The target was the DUF4251 domain-containing protein from a Betaproteobacteria bacterium.

Target sequence: MLCSTMRNNPGLALTAVVLTLGGCGGMPKNAEEFRQFTLERTRVLGSLSVPKETFEVERPFREVSSTFQKKADECLKIVIKGTSTDKYGYTRTGFSTFKPTFIGNSSKAELHVQLKRSSVTEVGAPPDGAYRIVLDATPLAARRTRIEIYTLSVDDSLLQRTLRGWARGDNLGCPDLTKR

Starting binder sequence, 75 residues: DEREVEVHRKFDPEKIIKRIREMRAVFKAARKALRKVMENADSMSEEEIISEIQRILQAADSDLIYNIINLFDFN

Predicted structure:
Amino acid sequence: MLCSTMRNNPGLALTAVVLTLGGCGGMPKNAEEFRQFTLERTRVLGSLSVPKETFEVERPFREVSSTFQKKADECLKIVIKGTSTDKYGYTRTGFSTFKPTFIGNSSKAELHVQLKRSSVTEVGAPPDGAYRIVLDATPLAARRTRIEIYTLSVDDSLLQRTLRGWARGDNLGCPDLTKR
Amino acid sequence: DEREVEVHRKFDPEKIIKRIREMRAVFKAARKALRKVMENADSMSEEEIISEIQRILQAADSDLIYNIINLFDFN
Repeated sequence: MLCSTMRNNPGLALTAVVLTLGGCGGMPKNAEEFRQFTLERTRVLGSLSVPKETFEVERPFREVSSTFQKKADECLKIVIKGTSTDKYGYTRTGFSTFKPTFIGNSSKAELHVQLKRSSVTEVGAPPDGAYRIVLDATPLAARRTRIEIYTLSVDDSLLQRTLRGWARGDNLGCPDLTKR
Repeated sequence: DEREVEVHRKFDPEKIIKRIREMRAVFKAARKALRKVMENADSMSEEEIISEIQRILQAADSDLIYNIINLFDFN
């Protein structure tokens, strides 16, 4: 019944599936869901997505891990109070809170960057806000480390470039997160 | 201990238009992917069809929520 009906009436079949799903797909609730979401998004959306980035750096893992722990604490714990004026002259105020989480041991380091906004609905978002980037670092050799970066969108390109520079050790500056 | 930084922005209609274009592109890509599922349905089990549709809608729906949030992002 279902397959036959779907073949003969694809508009009806699509409508029925959307209605049964409830119309709301939540945002990833944890880092692993975010990794899978970005991979699936690339499979579905192709060039409209930011592909997972994988590269190696000629730095010991402990040094790379220490860099991310220090720089995340130094640069990514920030609240941005945004004030804007719409086309009618009305002023709006909103807060954007970046929530970095660093998790590290001798074999893997992770940096999770979440963004919580006060001015929008948090439908399906985890308590600390939507995931924007997840970075994984793993040792390959005594002086080589693998980096994997999962990035939500092109709007996160400043963060993505910043993390790449921290991983390589050639640009250790803090990003200006007010310019996203 | 979190830092707080203030920023002042003026309304930017080009940012809104850009977001609308991105949302249209996502809808078009999702529709194309769903059409492929329907065209290949005879060679797929019911479980495979449902699973594939769910993956496509999740990828597009989460991106839509993100784009809607960015329409109201004034920081």

The structures and the binding outcomes reported here were all computed from modelled interfaces; none was measured.

### Trial 1: positions 4 and 8

The starting design served as the first reference. Two mutations in the binder's first strand were made together: glutamate 4 to histidine and histidine 8 to proline. Under this pair, predicted binding to the target was about the same. Glu4 had only grazed the target's Val79, Lys81 and Phe95, whereas His4 rested against Val79. His8 had lain against the target's Thr83, which Pro8 scarcely reached. Hydrogen bonds from Arg9 and Phe11 to the target were lost, while Asn70 gained one to the target's Asp155. These changes may have roughly cancelled out. The reference stayed as it was.

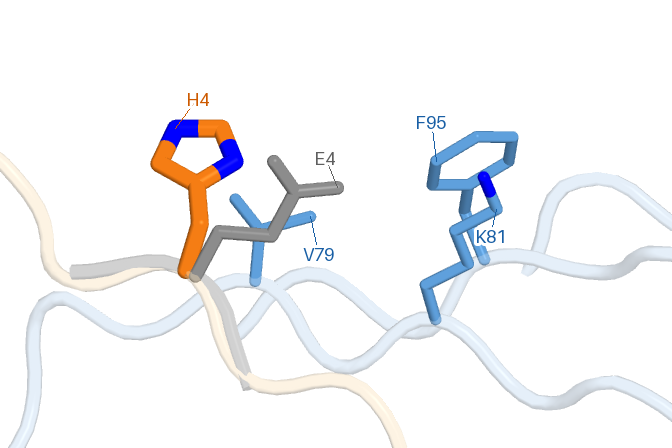
Close-up of glutamate 4 to histidine, with the old side chain in gray, the new one in orange and target residues Val79, Lys81 and Phe95 in blue. Each close-up shows one of several predicted models, with close polar atoms joined by dashes; the discussion ignores those that don't recur across predictions.

### Trial 2: positions 7, 11, 25 and 55

Four mutations were combined: valine 7 to glutamate in strand 1, phenylalanine 11 to tyrosine in the following loop, alanine 25 to leucine in helix 1, and arginine 55 to asparagine in helix 2. The predicted binding call for this set against the target was a loss, and a large one. In the reference, Val7 paired through its backbone with the target's Lys81 and Thr83 and lay against Thr178. Phe11 contacted Asp86 and Lys87, Ala25 met Leu48, and Arg55 sat on Glu40. The mutant interface was not modelled reliably enough to compare contacts. A charged glutamate replacing nonpolar Val7 may have contributed, but the four effects cannot be separated. The reference was kept.

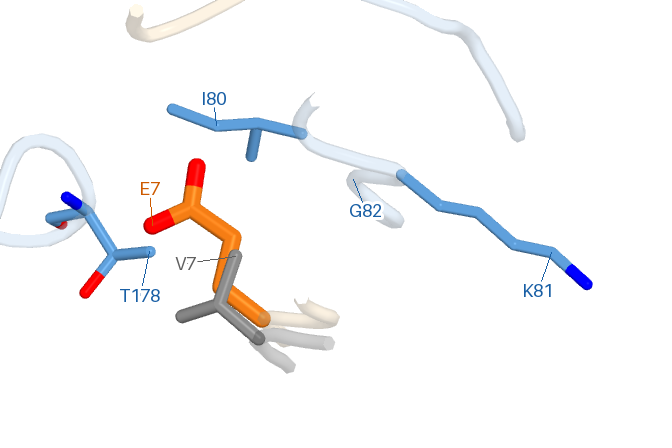
Close-up of valine 7 to glutamate, with target residues Ile80, Lys81, Gly82 and Thr178.

### Trial 3: positions 36 and 69

Lysine 36 to arginine, in helix 1, was paired with isoleucine 69 to asparagine, near the end of helix 2. The predicted effect of the two mutations on binding was positive. Ile69 had contacted the target's Met27, Arg117 and Val120. Asn69 kept Met27, met Glu122, and placed a side-chain hydrogen bond on the backbone of Val123. Lys36 had made no steady contact, and Arg36 only brushed Val44. The polar asparagine plausibly suited these polar partners better than isoleucine did, although the arginine may also have helped. The double mutant became the new reference.

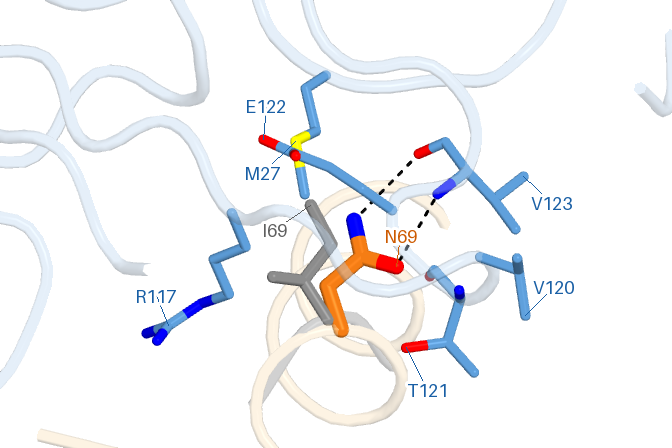
Close-up of isoleucine 69 to asparagine, with target residues Met27, Arg117, Val120, Glu122 and Val123.

### Trial 4: positions 26 and 69

Valine 26 to tyrosine, in helix 1, was tested with asparagine 69 to aspartate, in helix 2. What the pair did, basically, was reduce predicted binding. Val26 had skimmed the target's Leu48, while Tyr26 settled on Leu45. Asp69 gave up the hydrogen bond to the Val123 backbone and the contacts with Met27 and Glu122, forming a salt bridge with Arg117 instead. It also sat near the like-charged Glu122, and that repulsion may have offset the new salt bridge. Elsewhere, Tyr66 lost its contacts with the target's Pro28 and Phe37. The trial 3 design remained the reference.

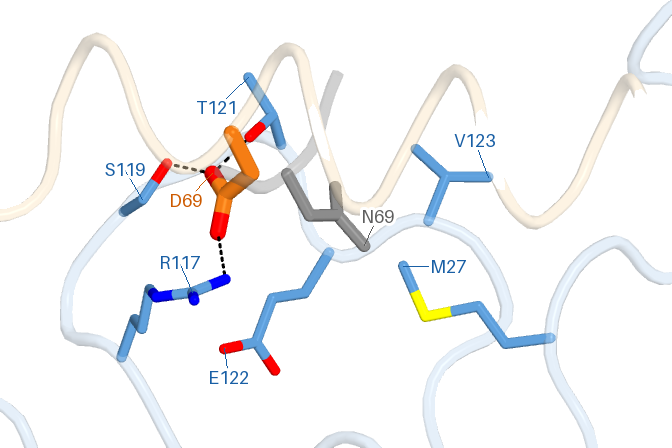
Close-up of asparagine 69 to aspartate, with target residues Met27, Arg117, Glu122 and Val123.

### Trial 5: positions 56 and 75

Isoleucine 56 to valine, in helix 2, was combined with asparagine 75 to alanine, at the binder's C-terminus. This variant was predicted to bind the target better. Val56 kept the contact with the target's Val44 that Ile56 had made. Asn75 had rested on Ile80; Ala75 instead met Phe95, and its backbone hydrogen-bonded to Arg180. The small nonpolar alanine may suit the space beside Phe95 better than a polar side chain, though the trial did not isolate it. Both mutations were carried forward in the new reference.

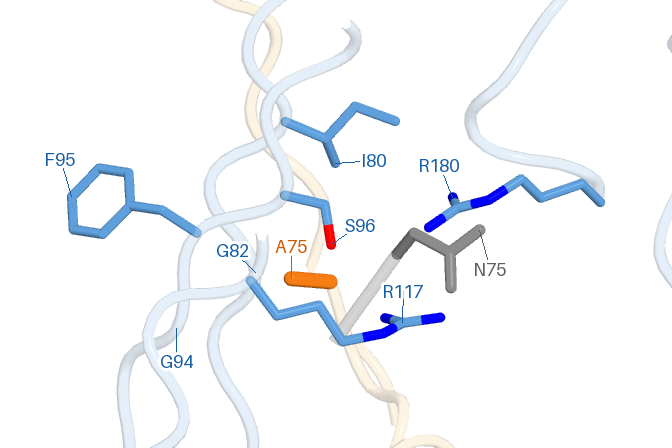
Close-up of asparagine 75 to alanine, with target residues Ile80, Phe95, Ser96 and Arg180.

### Trial 6: positions 11 and 56

Phenylalanine 11 to isoleucine, in the loop after strand 1, was made together with valine 56 to isoleucine, which restored the starting residue in helix 2. In this variant, the predicted interaction with the target was preserved at about the same strength. Phe11 had only grazed the target's Ser84, and Ile11 did little more, reaching lightly to Arg92 as well. Ile56 stayed on Val44, as Val56 had. Some helix 1 contacts with Leu48 disappeared, but Asp63 gained one with Leu45. Valine and isoleucine are similar in size and polarity, which fits the small effect at position 56. The reference did not change.

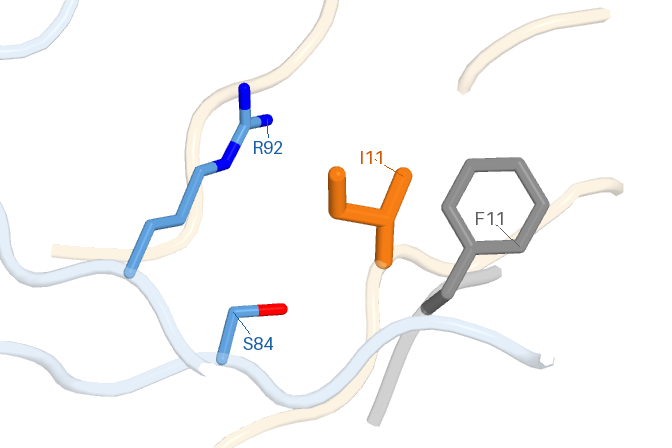
Close-up of phenylalanine 11 to isoleucine, with target residues Ser84 and Arg92.

### Trial 7: positions 3 and 26

Arginine 3 to leucine, in strand 1, was tested with valine 26 to tyrosine, in helix 1. Under these two mutations, binding to the target was predicted to be far worse. Arg3 had used its side chain to hydrogen-bond to the backbone of the target's Cys75, a link that leucine, with no polar group, cannot make. Leu3 otherwise kept its place on Ile78 and its backbone pairing. Tyr26 moved from Leu48 to Val44 and Leu45. The missing hydrogen bond may have mattered, but the contacts alone do not account for so large a drop. The trial 5 design was retained.

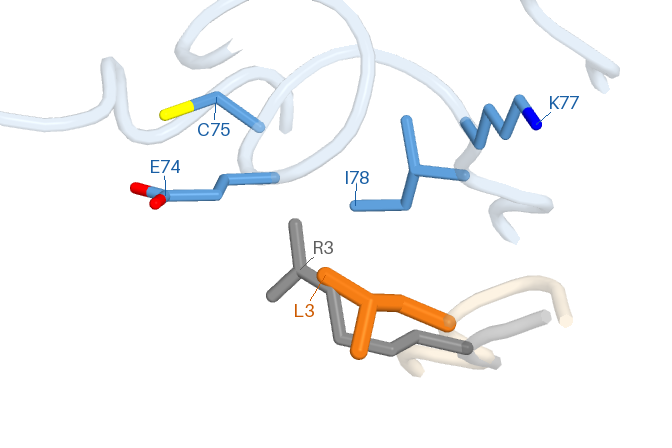
Close-up of arginine 3 to leucine, with target residues Glu74, Cys75, Lys77 and Ile78.

### Trial 8: positions 5 and 25

Valine 5 to serine, in strand 1, was combined with alanine 25 to glutamine, in helix 1. The predicted binding call for the pair against the target was a loss. Val5 had paired through its backbone with the target's Val79 and Lys81 while its side chain covered Ile78 and Thr178. Ser5 kept the pairing but lost both side-chain contacts. Gln25 sat more firmly on Leu48 than Ala25 had, yet Val26 and Ala29 both lost that same leucine. A likely reason is that serine is too small and polar to replace valine's nonpolar contact. The reference was unchanged.

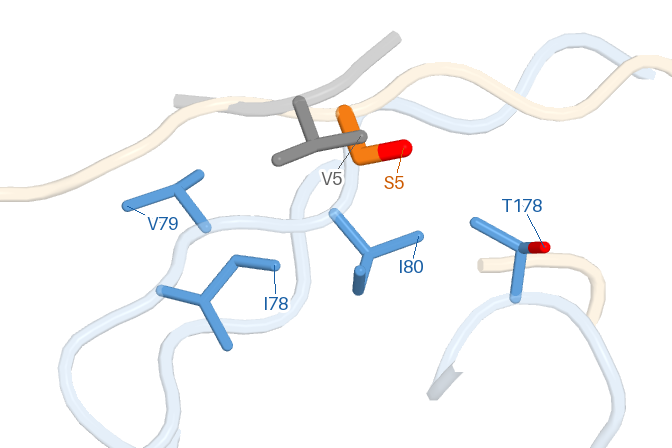
Close-up of valine 5 to serine, with target residues Ile78, Val79 and Thr178.

### Trial 9: positions 25 and 36

Two helix 1 mutations were made together: alanine 25 to proline and arginine 36 to phenylalanine. Their predicted effect on binding was strongly negative. Pro25 rested on the target's Leu48, which Ala25 had only skimmed. Arg36, whose side chain by now hydrogen-bonded to the backbone of Val44, gave way to a phenylalanine with no steady target contact. Val26 and Ala29 also left Leu48. Losing a polar side chain that could form the Val44 hydrogen bond may be part of the explanation, but proline's share is unknown. The reference stood.

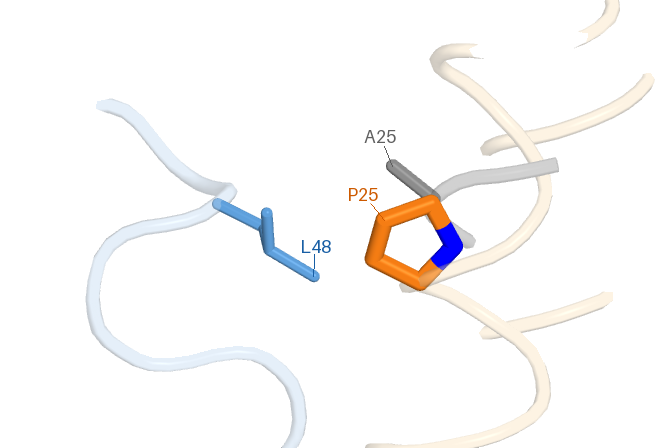
Close-up of alanine 25 to proline, with target residue Leu48.

### Trial 10: positions 11 and 57

Phenylalanine 11 to tryptophan, in the loop, was paired with leucine 57 to phenylalanine, in helix 2. What the two mutations did, basically, was leave predicted binding about as it was. Phe11 had only grazed the target's Ser84, whereas Trp11 lay against Asp86 and formed a backbone pair with Thr85. Neither residue tried at position 57 made steady contact with the target. Val7 lost its contact with Ile80. The contacts do not show why Trp11's added reach brought no gain. The reference was again kept.

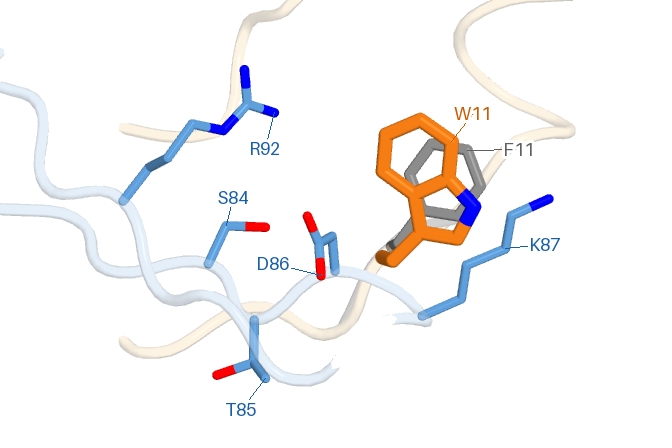
Close-up of phenylalanine 11 to tryptophan, with target residues Ser84, Thr85, Asp86 and Lys87.

### Trial 11: positions 2 and 33

Glutamate 2 to tyrosine, in the N-terminal loop, was tested with alanine 33 to lysine, in helix 1. This variant was predicted to bind the target worse. Glu2 had barely met the target's Lys77, while Tyr2 spread over Lys77, Ile78, Val79 and Thr97. Lys33 likewise gained contact with Val44 and a side-chain hydrogen bond to the backbone of Arg43. Only small shifts around Leu45 and Leu48 were lost in exchange, so the contacts do not explain the result. The trial 5 design remained the reference.

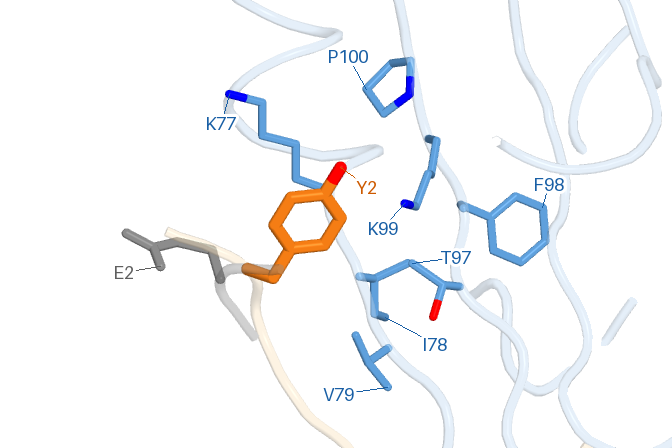
Close-up of glutamate 2 to tyrosine, with target residues Lys77, Ile78, Val79 and Thr97.

### Trial 12: positions 2, 4, 11 and 74

Four mutations were combined: glutamate 2 to glycine, glutamate 4 to isoleucine, phenylalanine 11 to asparagine, and phenylalanine 74 to asparagine, the last in the C-terminal loop. In this variant, the predicted interaction with the target was greatly weakened. Phe74 had nestled among the target's Gly82, Thr83, Ser84, Arg92, Thr93 and Gly94; Asn74 touched this region only lightly. Asn11 had no steady contact, while Gly2 and Ile4 met the target faintly. Replacing a large nonpolar side chain with a polar one at position 74 is a plausible cause, but not an isolated one. The reference was retained.

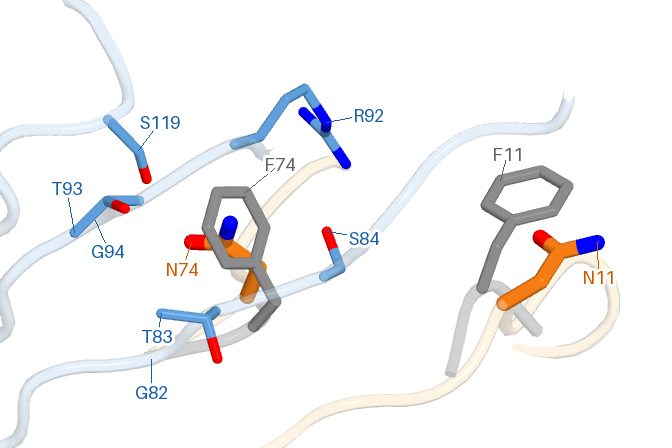
Close-up of phenylalanine 74 to asparagine and phenylalanine 11 to asparagine, with target residues Gly82, Thr83, Ser84, Arg92, Thr93 and Gly94.

### Trial 13: positions 11 and 30

Phenylalanine 11 to methionine, in the loop, was made with alanine 30 to isoleucine, in helix 1. Under this pair, binding to the target was predicted to be far worse. Met11 grazed the target's Ser84 just as Phe11 had. Ile30 shifted its light contact from Leu45 to Val44, and Val26, Ala29 and Ala59 lost neighbouring leucine contacts. Very similar losses accompanied the unchanged result of trial 6, so they do not explain a drop of this size. The reference did not move.

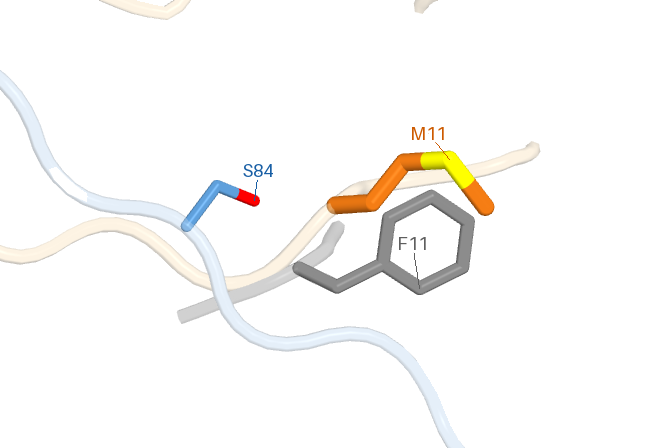
Close-up of phenylalanine 11 to methionine, with target residue Ser84.

### Trial 14: positions 4 and 59

Glutamate 4 to valine, in strand 1, was combined with alanine 59 to leucine, in the middle of helix 2. The predicted binding call for the two against the target was a gain. Ala59 had reached only Leu45, while Leu59 covered the target's Phe37, Glu40, Arg41 and Val44. Val4 touched Val79 and Lys81 lightly, much as Glu4 had. Arg3 lost its hydrogen bond to the Cys75 backbone. The larger nonpolar side chain at position 59 probably helped, though Val4 may have contributed. This design became the reference.

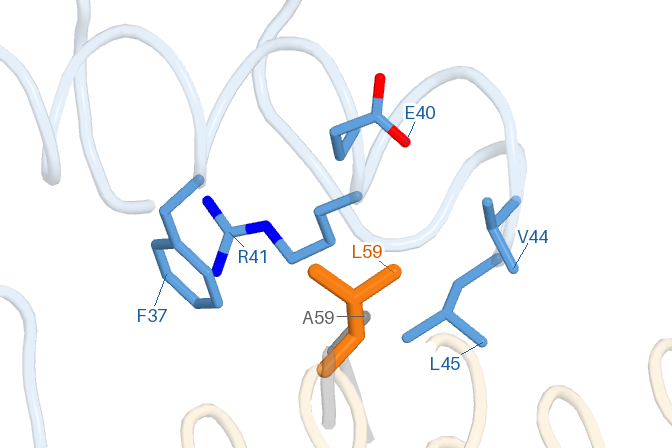
Close-up of alanine 59 to leucine, with target residues Phe37, Glu40, Arg41, Val44 and Leu45.

### Trial 15: positions 59, 66, 72 and 74

Four mutations were made together: leucine 59 to phenylalanine, tyrosine 66 to glutamate and phenylalanine 72 to lysine, all in helix 2, and phenylalanine 74 to proline in the C-terminal loop. Their combined predicted effect on binding was positive. Phe59 kept all of Leu59's contacts and added the target's Leu45. Tyr66 had sat among Met27, Pro28, Phe37, Ala130 and Leu152; Glu66 instead formed salt bridges with Arg117 and Arg132, despite lying near the acidic Glu122 and Asp155. The backbone of Lys72 hydrogen-bonded to Arg92, and Pro74 preserved every contact of Phe74. The new opposite-charge pairs may have helped, but no single mutation can be credited. All four were carried into the new reference.

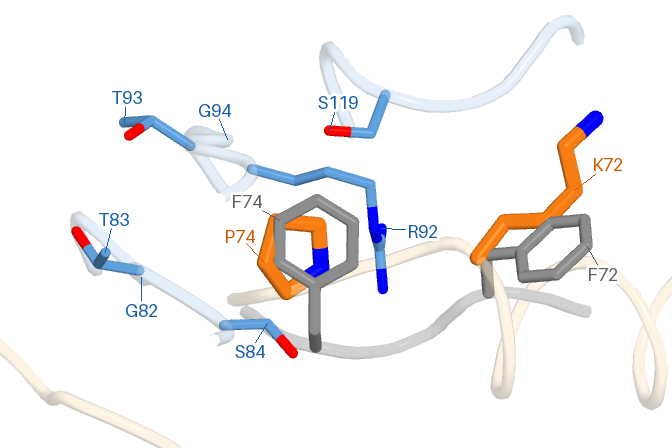
Close-up of phenylalanine 74 to proline and phenylalanine 72 to lysine, with target residues Gly82, Thr83, Ser84, Arg92, Thr93 and Gly94.

### Trial 16: positions 2, 11, 33 and 72

Glutamate 2 to aspartate, phenylalanine 11 to tryptophan, alanine 33 to glutamate and lysine 72 to glutamate were introduced together. What this set did, basically, was reduce predicted binding. Asp2, one carbon shorter, only skimmed the target's Val79, on which Glu2 had rested. Trp11 kept Phe11's contacts and added Lys87, Glu33 met Val44, and Glu72 retained the backbone hydrogen bond to Arg92. Two other links disappeared: Arg36 to the Val44 backbone and Asp73 to Ser96. These losses may have outweighed the gains, but the responsible mutation is unclear. The reference was not replaced.

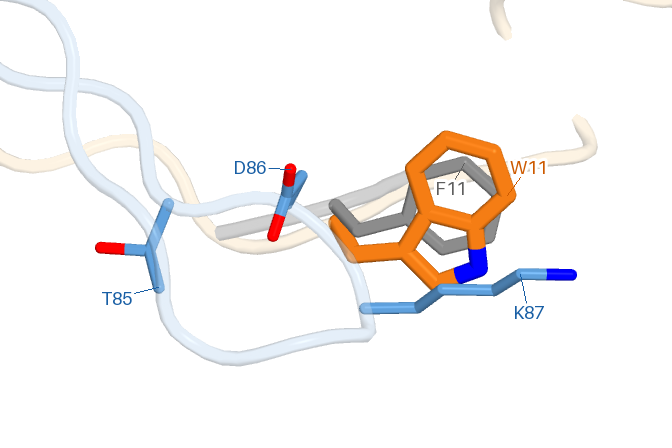
Close-up of phenylalanine 11 to tryptophan, with target residues Thr85, Asp86 and Lys87.

### Final design and what the target favors

The best design overall was the one from trial 15, predicted to bind far better than the starting design.

Final binder sequence: DERVVEVHRKFDPEKIIKRIREMRAVFKAARKALRRVMENADSMSEEEIISEIQRVLQFADSDLIENINNLKDPA

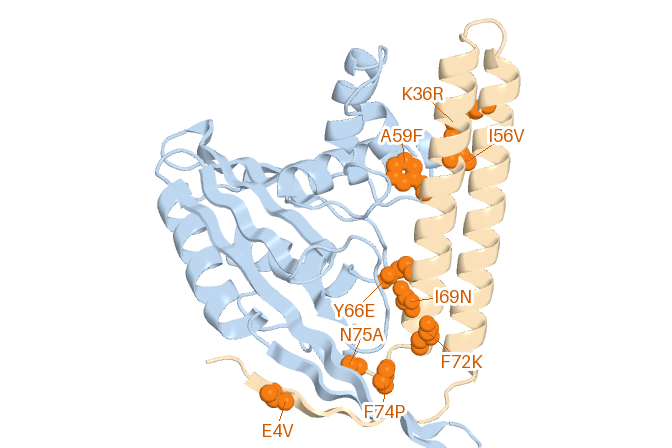
The whole final complex, with the target in pale blue, the binder in pale orange, and the side chains that differ from the starting design shown as orange spheres.

The predictions favor a binder that pairs its first strand with the target's 77 to 85 stretch. Within that strand, positions 5 and 7 appear to need nonpolar side chains such as valine: serine at 5 and glutamate at 7 both appeared in weaker variants. Arginine is the safer choice at position 3, although its side-chain link to Cys75 was dispensable in later designs.

On helix 2, position 59 favors a large nonpolar side chain to cover Phe37, Val44 and Leu45; leucine and then phenylalanine each arrived with a gain. Valine and isoleucine looked interchangeable at position 56. Glutamate at 66 suits Arg117 and Arg132, and asparagine at 69 seems preferable to isoleucine or aspartate. At the C-terminus, proline at 74 and alanine at 75 fit the surface around Gly82 to Ser96, whereas asparagine at 74 lost most of its contact.

On helix 1, arginine at 36 can reach the Val44 backbone, and phenylalanine there is best avoided. Every replacement tried at positions 25, 26 and 33 came with a predicted loss, even where contacts increased, so these positions are better left alone. The same held for position 2. Position 11 gave no gain with any substitute. Because every trial combined mutations, these lessons remain tentative for any single residue.